Student: The target is a LytTr DNA-binding domain-containing protein from Bacillaceae, and the starting design is a minibinder.

Target: MPVPYEEVMFLEAHNRKTWVQSERGTGTHKFTLSEVEFHLPEEMFLRCHRSYIINVNYIVEIQPDSHSTFLLVMKDGTKIPVSQTYASQFRRILSF

Starting binder: SDLERQARKLRRFLARRIAEAAGVDAEALERALRRGISAAEIIERLRRRGYVPLGVELNRHRSANGSTLSLRLRTRAEVEAAQ

Structure prediction before any mutation:
């Protein structure tokens, strides 16, 4: 179901589907996260985990997690992990 | 590489969000981030210079090993609702 990019909060890969979480509710996408990422506006969307692409405009808090990883808190309260693959560079940028 | 691309996206996002909140130039902040000055330090420097980044806050969290910092990014609507 088409949803304007501005309304998408994040995308999630699970159960072999790509889920689209938006202000209008939950939908699915035909393509994998990696394929969808190619079509998403780079200024809005950030891949922080193999299973998550988030819209930066819906981040309301960035918290440290255990072991120098991070949680991205989205507008709906969902906490999305930053995987260890990205965490060291993100820590340097954030400094916490 | 993918890591470098996502790091660049994060720096641009933070620079734009902090610059809008503080009323300063986003490109200058992005350059500072690329040079290795952290977002937390940029926010502290701006505050010491009298810039008030509306809706961008460093928050302290207590733990068994002392305290840590997080970054709160409130929208204009959330800031206005709290006024």
């Amino acid at each position: 179901m088409p949803v304007p990019y501005e309304e998408v909060m994040f995308l999630e890969a699970h159960n072999r589907k790509t889920w689209v979480q938006s202000e209008r509710g939950t939908g699915t996408h035909k393509f994998t996260l990696s394929e969808v990422e190619f079509h998403l506006p780079e200024e809005m969307f950030l891949r922080c985990h193999r299973s998550y692409i988030i819209n930066v405009n819906y981040i309301v808090e960035i918290q440290p997690d255990s072991h120098s990883t991070f949680l991205l808190v989205m507008k709906d309260g969902t906490k999305i992990p930053v995987s260890q693959t990205y965490a060291s560079q993100f820590r340097r940028i954030l400094s916490f | 590489s993918d890591l470098e691309r996502q790091a660049r996206k994060l720096r641009r996002f933070l620079a734009r969000r902090i610059a809008e909140a503080a009323g300063v130039d986003a490109e200058a902040l992005e350059r500072a981030l690329r040079r290795g000055i952290s977002a937390a330090e940029i926010i502290e420097r701006l505050r010491r210079r009298g810039y008030v980044p509306l809706g961008v806050e460093l928050n302290r969290h207590r733990s068994a090993n002392g305290s840590t910092l997080s970054l709160r990014l409130r929208t204009r609507a959330e800031v206005e609702a709290a006024q």

What is the site like?

Tutor: The binder's first helix lies against target Leu46, Tyr86, Phe90 and Ile93, with acidic Glu37 nearby. Its second strand pairs with target Val60 and Ile62, and its third helix meets the backbone of Ile93 and Leu94. All structures and outcomes here are model predictions, plausible but untested.

Student: I'll name each mutated binder residue, then its target partners. The best design so far is the parent sequence. First come asparagine in place of Arg11, glutamine in place of Leu33 and tryptophan in place of Leu69. Arg11 packs against Ile93, Leu33 grazes it, and Leu69 rests on Phe96.

Tutor: This candidate ranks lower. Trp69 still meets Phe96, but Asn11 hardly reaches Ile93 and binder Leu10 loses it. Thinner cover of that hydrophobic residue may be the cost.

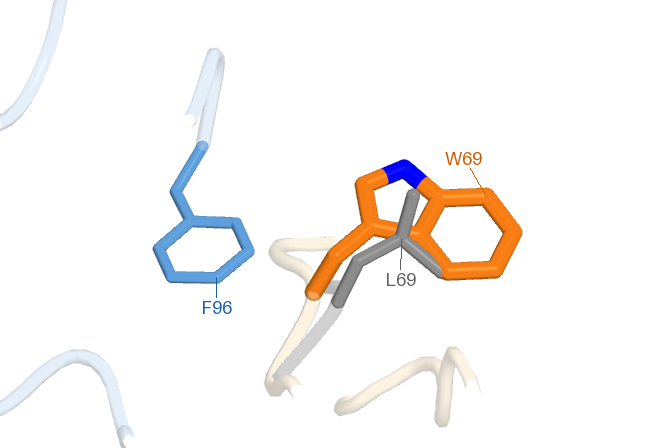
Tryptophan in place of Leu69 beside Phe96, with old side chains gray, new ones orange and target residues blue. In every panel, a dashed line is a polar contact in that particular model; the text goes by what most predictions agree on, which may be fewer bonds.

Student: What about aspartate in place of Arg16, proline in place of Leu33, glycine in place of Leu69 and asparagine in place of Ser70? The first two brush Glu43 and Ile93 respectively, Leu69 meets Phe96, and Ser70 hydrogen-bonds to Glu61.

Tutor: It is far inferior by the score, with no reliable placement. Proline may disrupt the second helix, and glycine offers Phe96 no side chain.

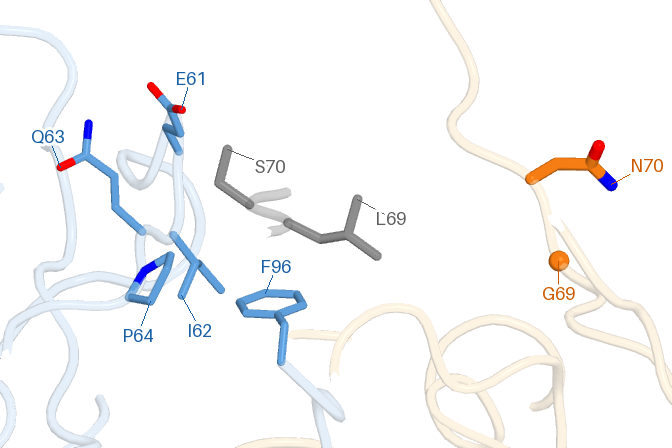
Asn70 and Gly69, overlaid on the parent's pose, near target Glu61, Gln63 and Phe96.

Student: Next are leucine in place of Ala7, histidine in place of Lys9 and methionine in place of Leu73. Ala7 skims Gln89, Phe90 and Ile93, Lys9 salt-bridges to Glu37, and Leu73 pairs with Val60.

Tutor: Predicted affinity is much lower. Leu7 packs more fully and Met73 keeps the pairing, but His9, now bonded to Glu42, gives up Glu37, Leu46 and the Phe45 backbone. Those losses probably outweigh the added packing.

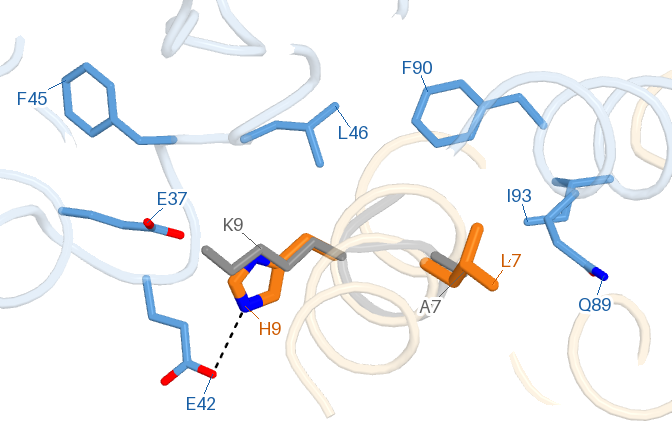
His9 and Leu7 with target Glu37, Glu42, Gln89 and Ile93.

Student: And valine in place of Leu3, tryptophan in place of Ala7 and asparagine in place of Leu71? Leu3 lies on Tyr86 and Gln89, Ala7 sits near Phe90, and Leu71 on Ile62 and Phe96.

Tutor: That ranks far lower, and its position is uncertain. Tryptophan could crowd the helix, while polar asparagine seems ill suited to hydrophobic partners.

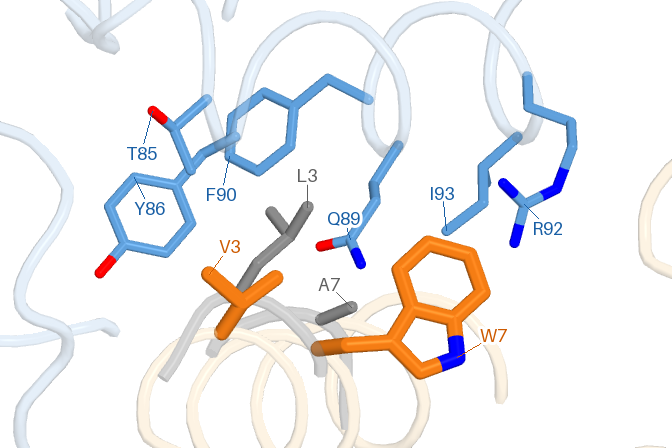
Trp7 and Val3 near target Tyr86, Gln89 and Phe90.

Student: Take glutamate in place of Lys9, glutamine in place of Arg17 and leucine in place of Glu78. Lys9 bridges to Glu37; the others lightly touch Ile59 and Val60 respectively.

Tutor: The candidate is greatly inferior by the score and has no dependable pose. Acidic Glu37 and Glu42 plausibly repel the reversed charge.

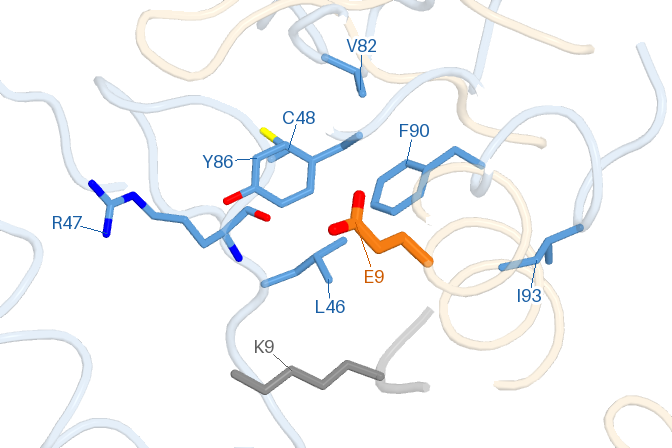
Glu9, overlaid on the parent's pose, with target Leu46, Arg47 and Tyr86.

Student: How about lysine in place of Leu3, valine in place of Ser38 and glutamate in place of Leu71? Their partners include Tyr86, Ser95 and Ile62, in that order.

Tutor: Again it ranks far lower, without a trustworthy arrangement. Burying charge where leucines packed is a likely penalty.

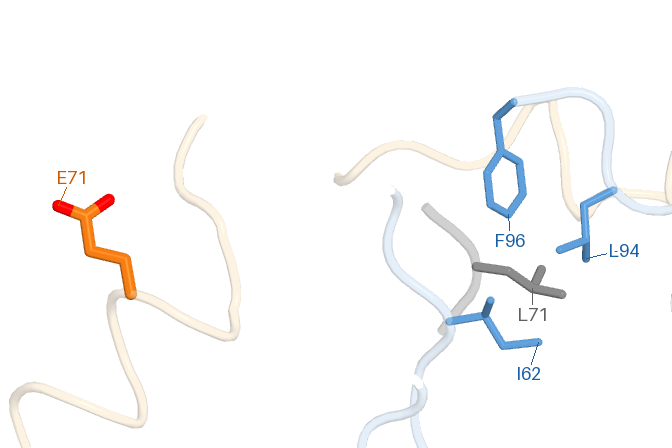
Glu71, overlaid on the parent's pose, beside target Ile62, Leu94 and Phe96.

Student: Consider phenylalanine in place of Leu14, glutamate in place of Arg16, phenylalanine in place of Leu69 and asparagine in place of Ser70. Leu14 grazes Ile93 and Leu94, Arg16 grazes Glu43, Leu69 meets Phe96, and Ser70 bonds to Glu61.

Tutor: Predicted affinity is far lower. Phe14 packs against Ile62, Ile93 and Leu94, Phe69 and Asn70 keep those partners, and Glu16 makes no lasting contact. Binder Leu71 loses Phe96, but the contacts hardly explain so large a drop.

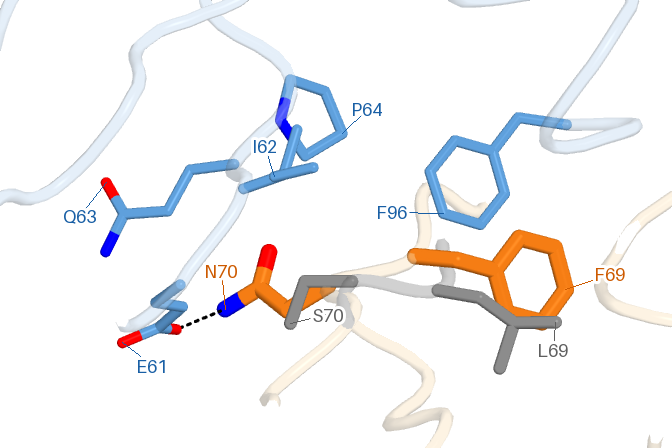
Asn70 and Phe69 with target Glu61, Gln63 and Phe96.

Student: Then isoleucine in place of Leu10, isoleucine in place of Leu69 and arginine in place of Ser70? Leu10 covers Phe90 and Ile93, Leu69 covers Phe96, and Ser70 touches Glu61 and Gln63.

Tutor: It ranks lower. Ile10 adds Leu46 and Arg70 salt-bridges to Glu61, but Ile69 shifts to Ser95, and binder Leu71 leaves Ile62 and Phe96. The bridge apparently cannot replace that packing.

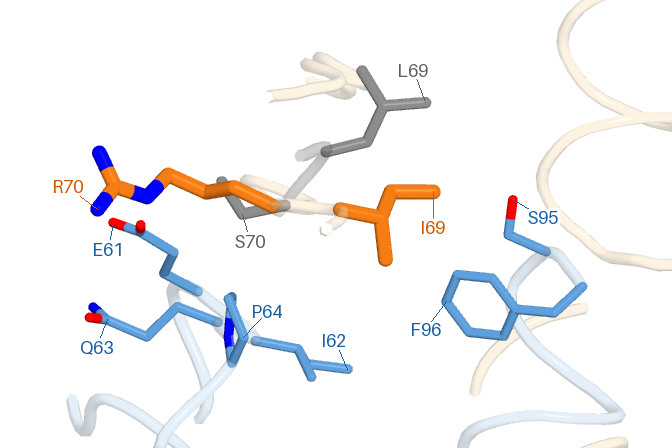
Arg70 and Ile69 near target Glu61, Ser95 and Phe96.

Student: Now arginine in place of Leu14, methionine in place of Leu33 and glutamine in place of Leu73. The first two skim Ile93, and Leu73 lies on Val60.

Tutor: This is far inferior by the score, with no credible docking. Polar replacements for leucines may weaken both fold and interface.

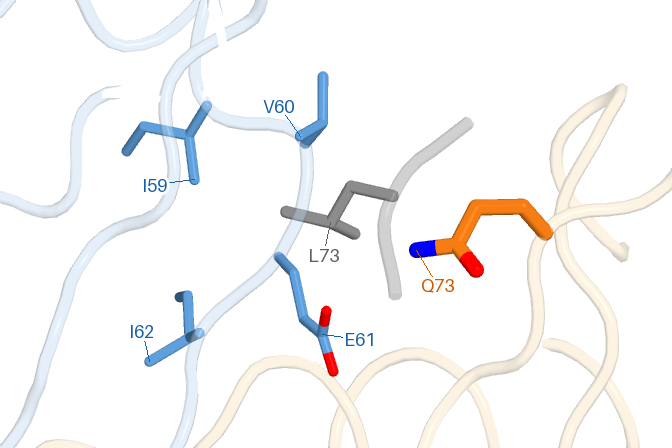
Gln73, overlaid on the parent's pose, near target Ile59, Val60 and Ile62.

Student: What of tyrosine in place of Leu3, leucine in place of Ala7, leucine in place of Lys9 and alanine in place of Phe13? Their respective neighbors include Tyr86, Phe90, Glu37 and Val56.

Tutor: Predicted affinity is lower. Leu7 reaches Arg92, Leu9 finds Met44 and Phe45, and Ala13 keeps Val56. However, Tyr3 loses Tyr86, and neither Leu9 nor binder Gln6 bonds to Glu37, suggesting weaker anchoring of the helix.

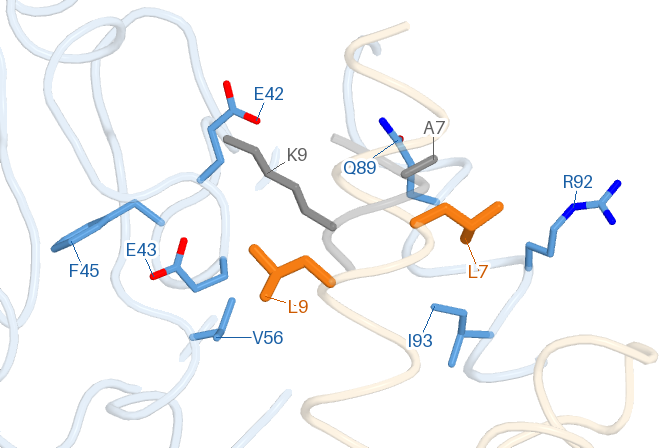
Leu9 and Leu7 with target Phe45, Val56, Gln89 and Arg92.

Student: Suppose we have arginine in place of Asp2, lysine in place of Ser38 and lysine in place of Arg72. Asp2 bonds to Tyr86 near like-charged Glu37, Ser38 touches Ser95, and Arg72 brushes Val60 and Glu61.

Tutor: It ranks about level, so the parent sequence stays. Arg2 bridges to Glu37, Lys72 to Glu61, and Lys38 bonds to the Arg92 backbone. Arg2's closeness to positive Arg47, and binder Leu71's lost packing on Ile62, may cancel those gains.

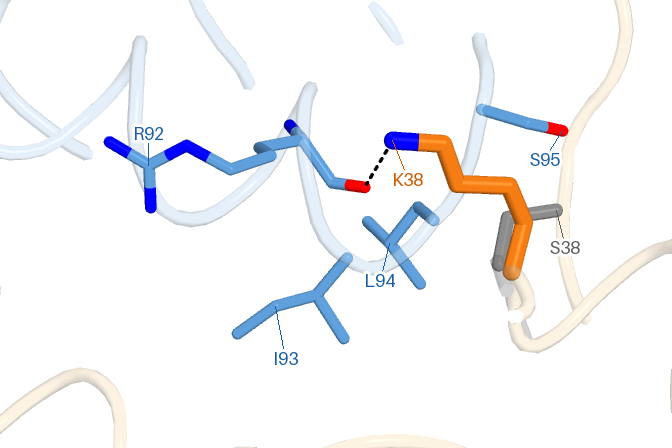
Lys38 beside target Arg92 and Ser95.

Student: And valine in place of Ala40, tyrosine in place of Leu69 and tyrosine in place of Arg74? Ala40 bonds to Leu94 through its backbone, Leu69 meets Phe96, and Arg74 has no steady partner.

Tutor: This is superior by the score and becomes the parent sequence. Val40 keeps the backbone bond and adds packing on Ser95 and Phe96, Tyr69 stays on Phe96, and Tyr74 remains unengaged. Fuller enclosure of Phe96 may help, though no mutation is isolated.

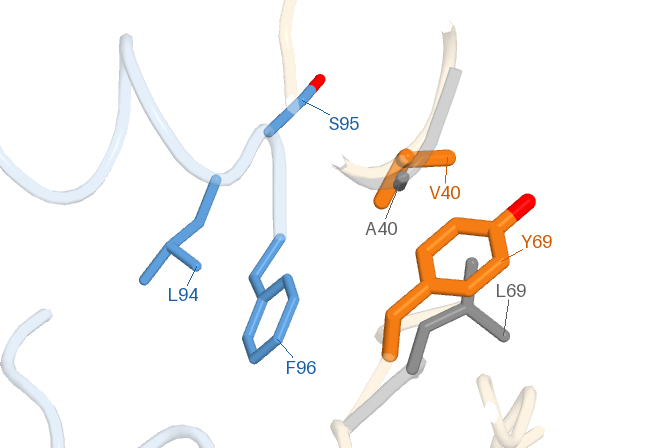
Val40 and Tyr69 with target Leu94, Ser95 and Phe96.

Student: Next, glutamate in place of Asp2, valine in place of Ala39, glutamate in place of Arg49 and lysine in place of Tyr51. Asp2 bonds to Tyr86, Ala39 bonds to the Ile93 backbone and touches Leu94, and the others lack steady partners.

Tutor: It ranks higher, and all these mutations carry forward. Val39 keeps its contacts and adds packing on Ile93, a plausible contribution. Glu2 loses Tyr86 and remains near Glu37, while Glu49 and Lys51 make no lasting contact.

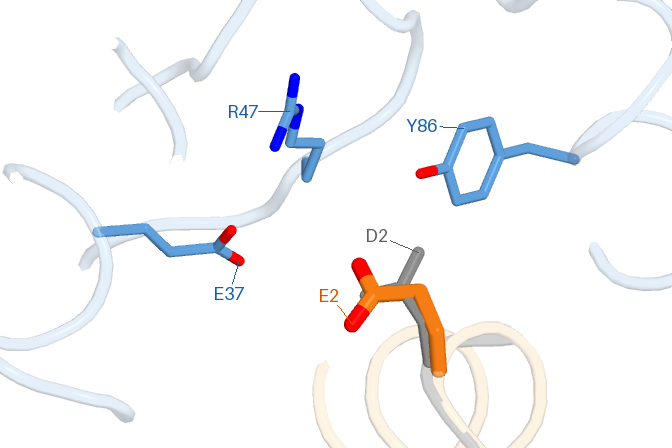
Glu2 near target Glu37, Arg47 and Tyr86.

Student: What about glutamate in place of Lys9, glutamine in place of Leu14 and methionine in place of Arg16? Lys9 now touches Glu42, Leu46 and the Phe45 backbone, Leu14 skims Ile62, Ile93 and Leu94, and Arg16 skims Glu43.

Tutor: Predicted affinity is much lower, and placement is unreliable. Glu9 again would face acidic neighbors, and Gln14 would put polarity beside hydrophobic ones.

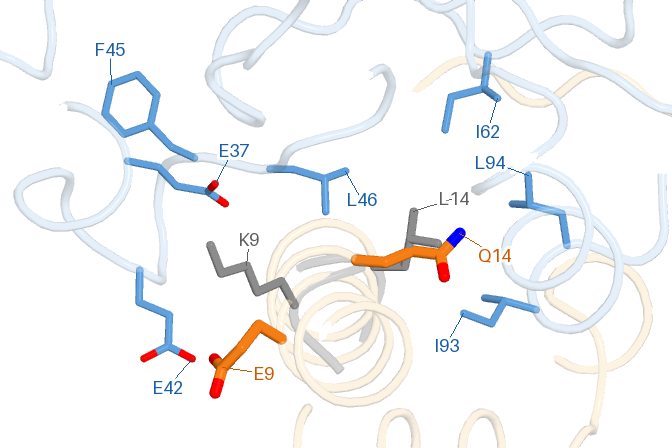
Glu9 and Gln14, overlaid on the parent's pose, near target Glu37, Glu42 and Leu94.

Student: Take arginine in place of Glu2, isoleucine in place of Leu3, tyrosine in place of Leu33 and lysine in place of Tyr69. Glu2 neighbors Glu37, Leu3 covers Thr85 and Tyr86, Leu33 grazes Ile93, and Tyr69 meets Phe96.

Tutor: It ranks far lower. Ile3 and Lys69 keep their partners, while Tyr33 loses contact. Arg2 bridges to Glu37 but nears Arg47, and binder Arg5 and Gln6 lose their Glu37 bonds. That trade may hurt, though Arg2 appeared earlier without a drop.

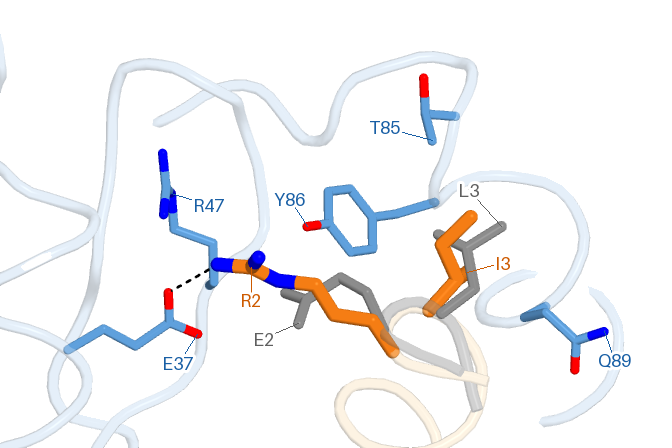
Ile3 and Arg2 with target Glu37, Arg47 and Tyr86.

Student: And glutamine in place of Glu2, isoleucine in place of Val40, glutamate in place of Tyr69 and alanine in place of Ser70? Glu2 neighbors Glu37, Val40 bonds to Leu94, Tyr69 meets Phe96, and Ser70 brushes Glu61 and Gln63.

Tutor: The candidate is inferior by the score. Gln2 bonds to Glu37 and Ala70 packs on Glu61 and Gln63, but Ile40 loses the Leu94 backbone bond and Glu69 sets a charge against Phe96. Either could cost more than is gained.

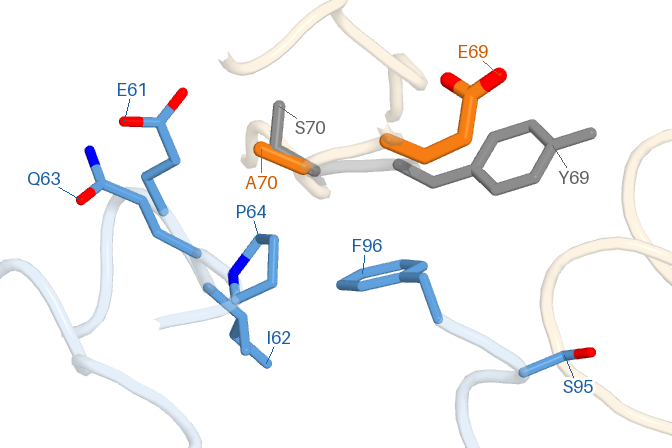
Ala70 and Glu69 near target Glu61, Gln63 and Phe96.

Student: Which design is best overall?

Tutor: The one carrying Glu2, Val39, Val40, Glu49, Lys51, Tyr69 and Tyr74. It ranks above the start, with a confidently predicted interface.

Final binder: SELERQARKLRRFLARRIAEAAGVDAEALERALRRGISVVEIIERLRREGKVPLGVELNRHRSANGSTYSLRLYTRAEVEAAQ

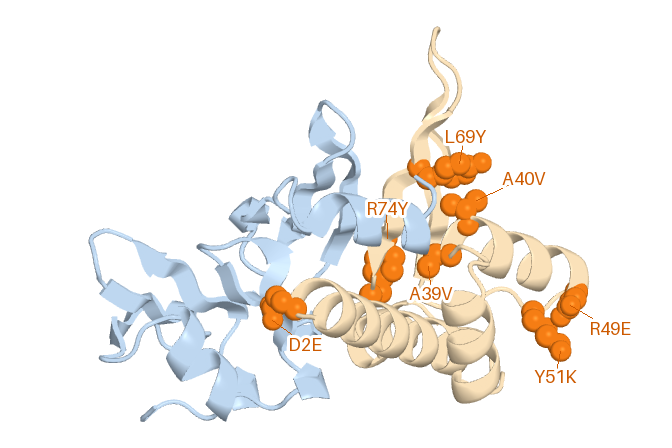
The final complex, target pale blue and binder pale orange, with side chains changed from the start as orange spheres.

Student: So what does this target want?

Tutor: Since mutations came in groups, these are tendencies. On the binder's first helix, the predictions favor leucines at 3 and 10 against target Tyr86, Phe90 and Ile93, with Arg5, Gln6 and Lys9 facing the acidic region around target Glu37 and Glu42. They favor compact valines at 39 and 40, adding packing while keeping backbone bonds to target Ile93 and Leu94. On the strand, they favor leucines at 71 and 73 against target Ile62 and Val60, and tyrosine at 69 on target Phe96, although an aromatic there is no guarantee. They disfavor glutamate at binder position 9, polar residues at 14, 71 or 73, and new salt bridges that come at the expense of existing packing or hydrogen bonds.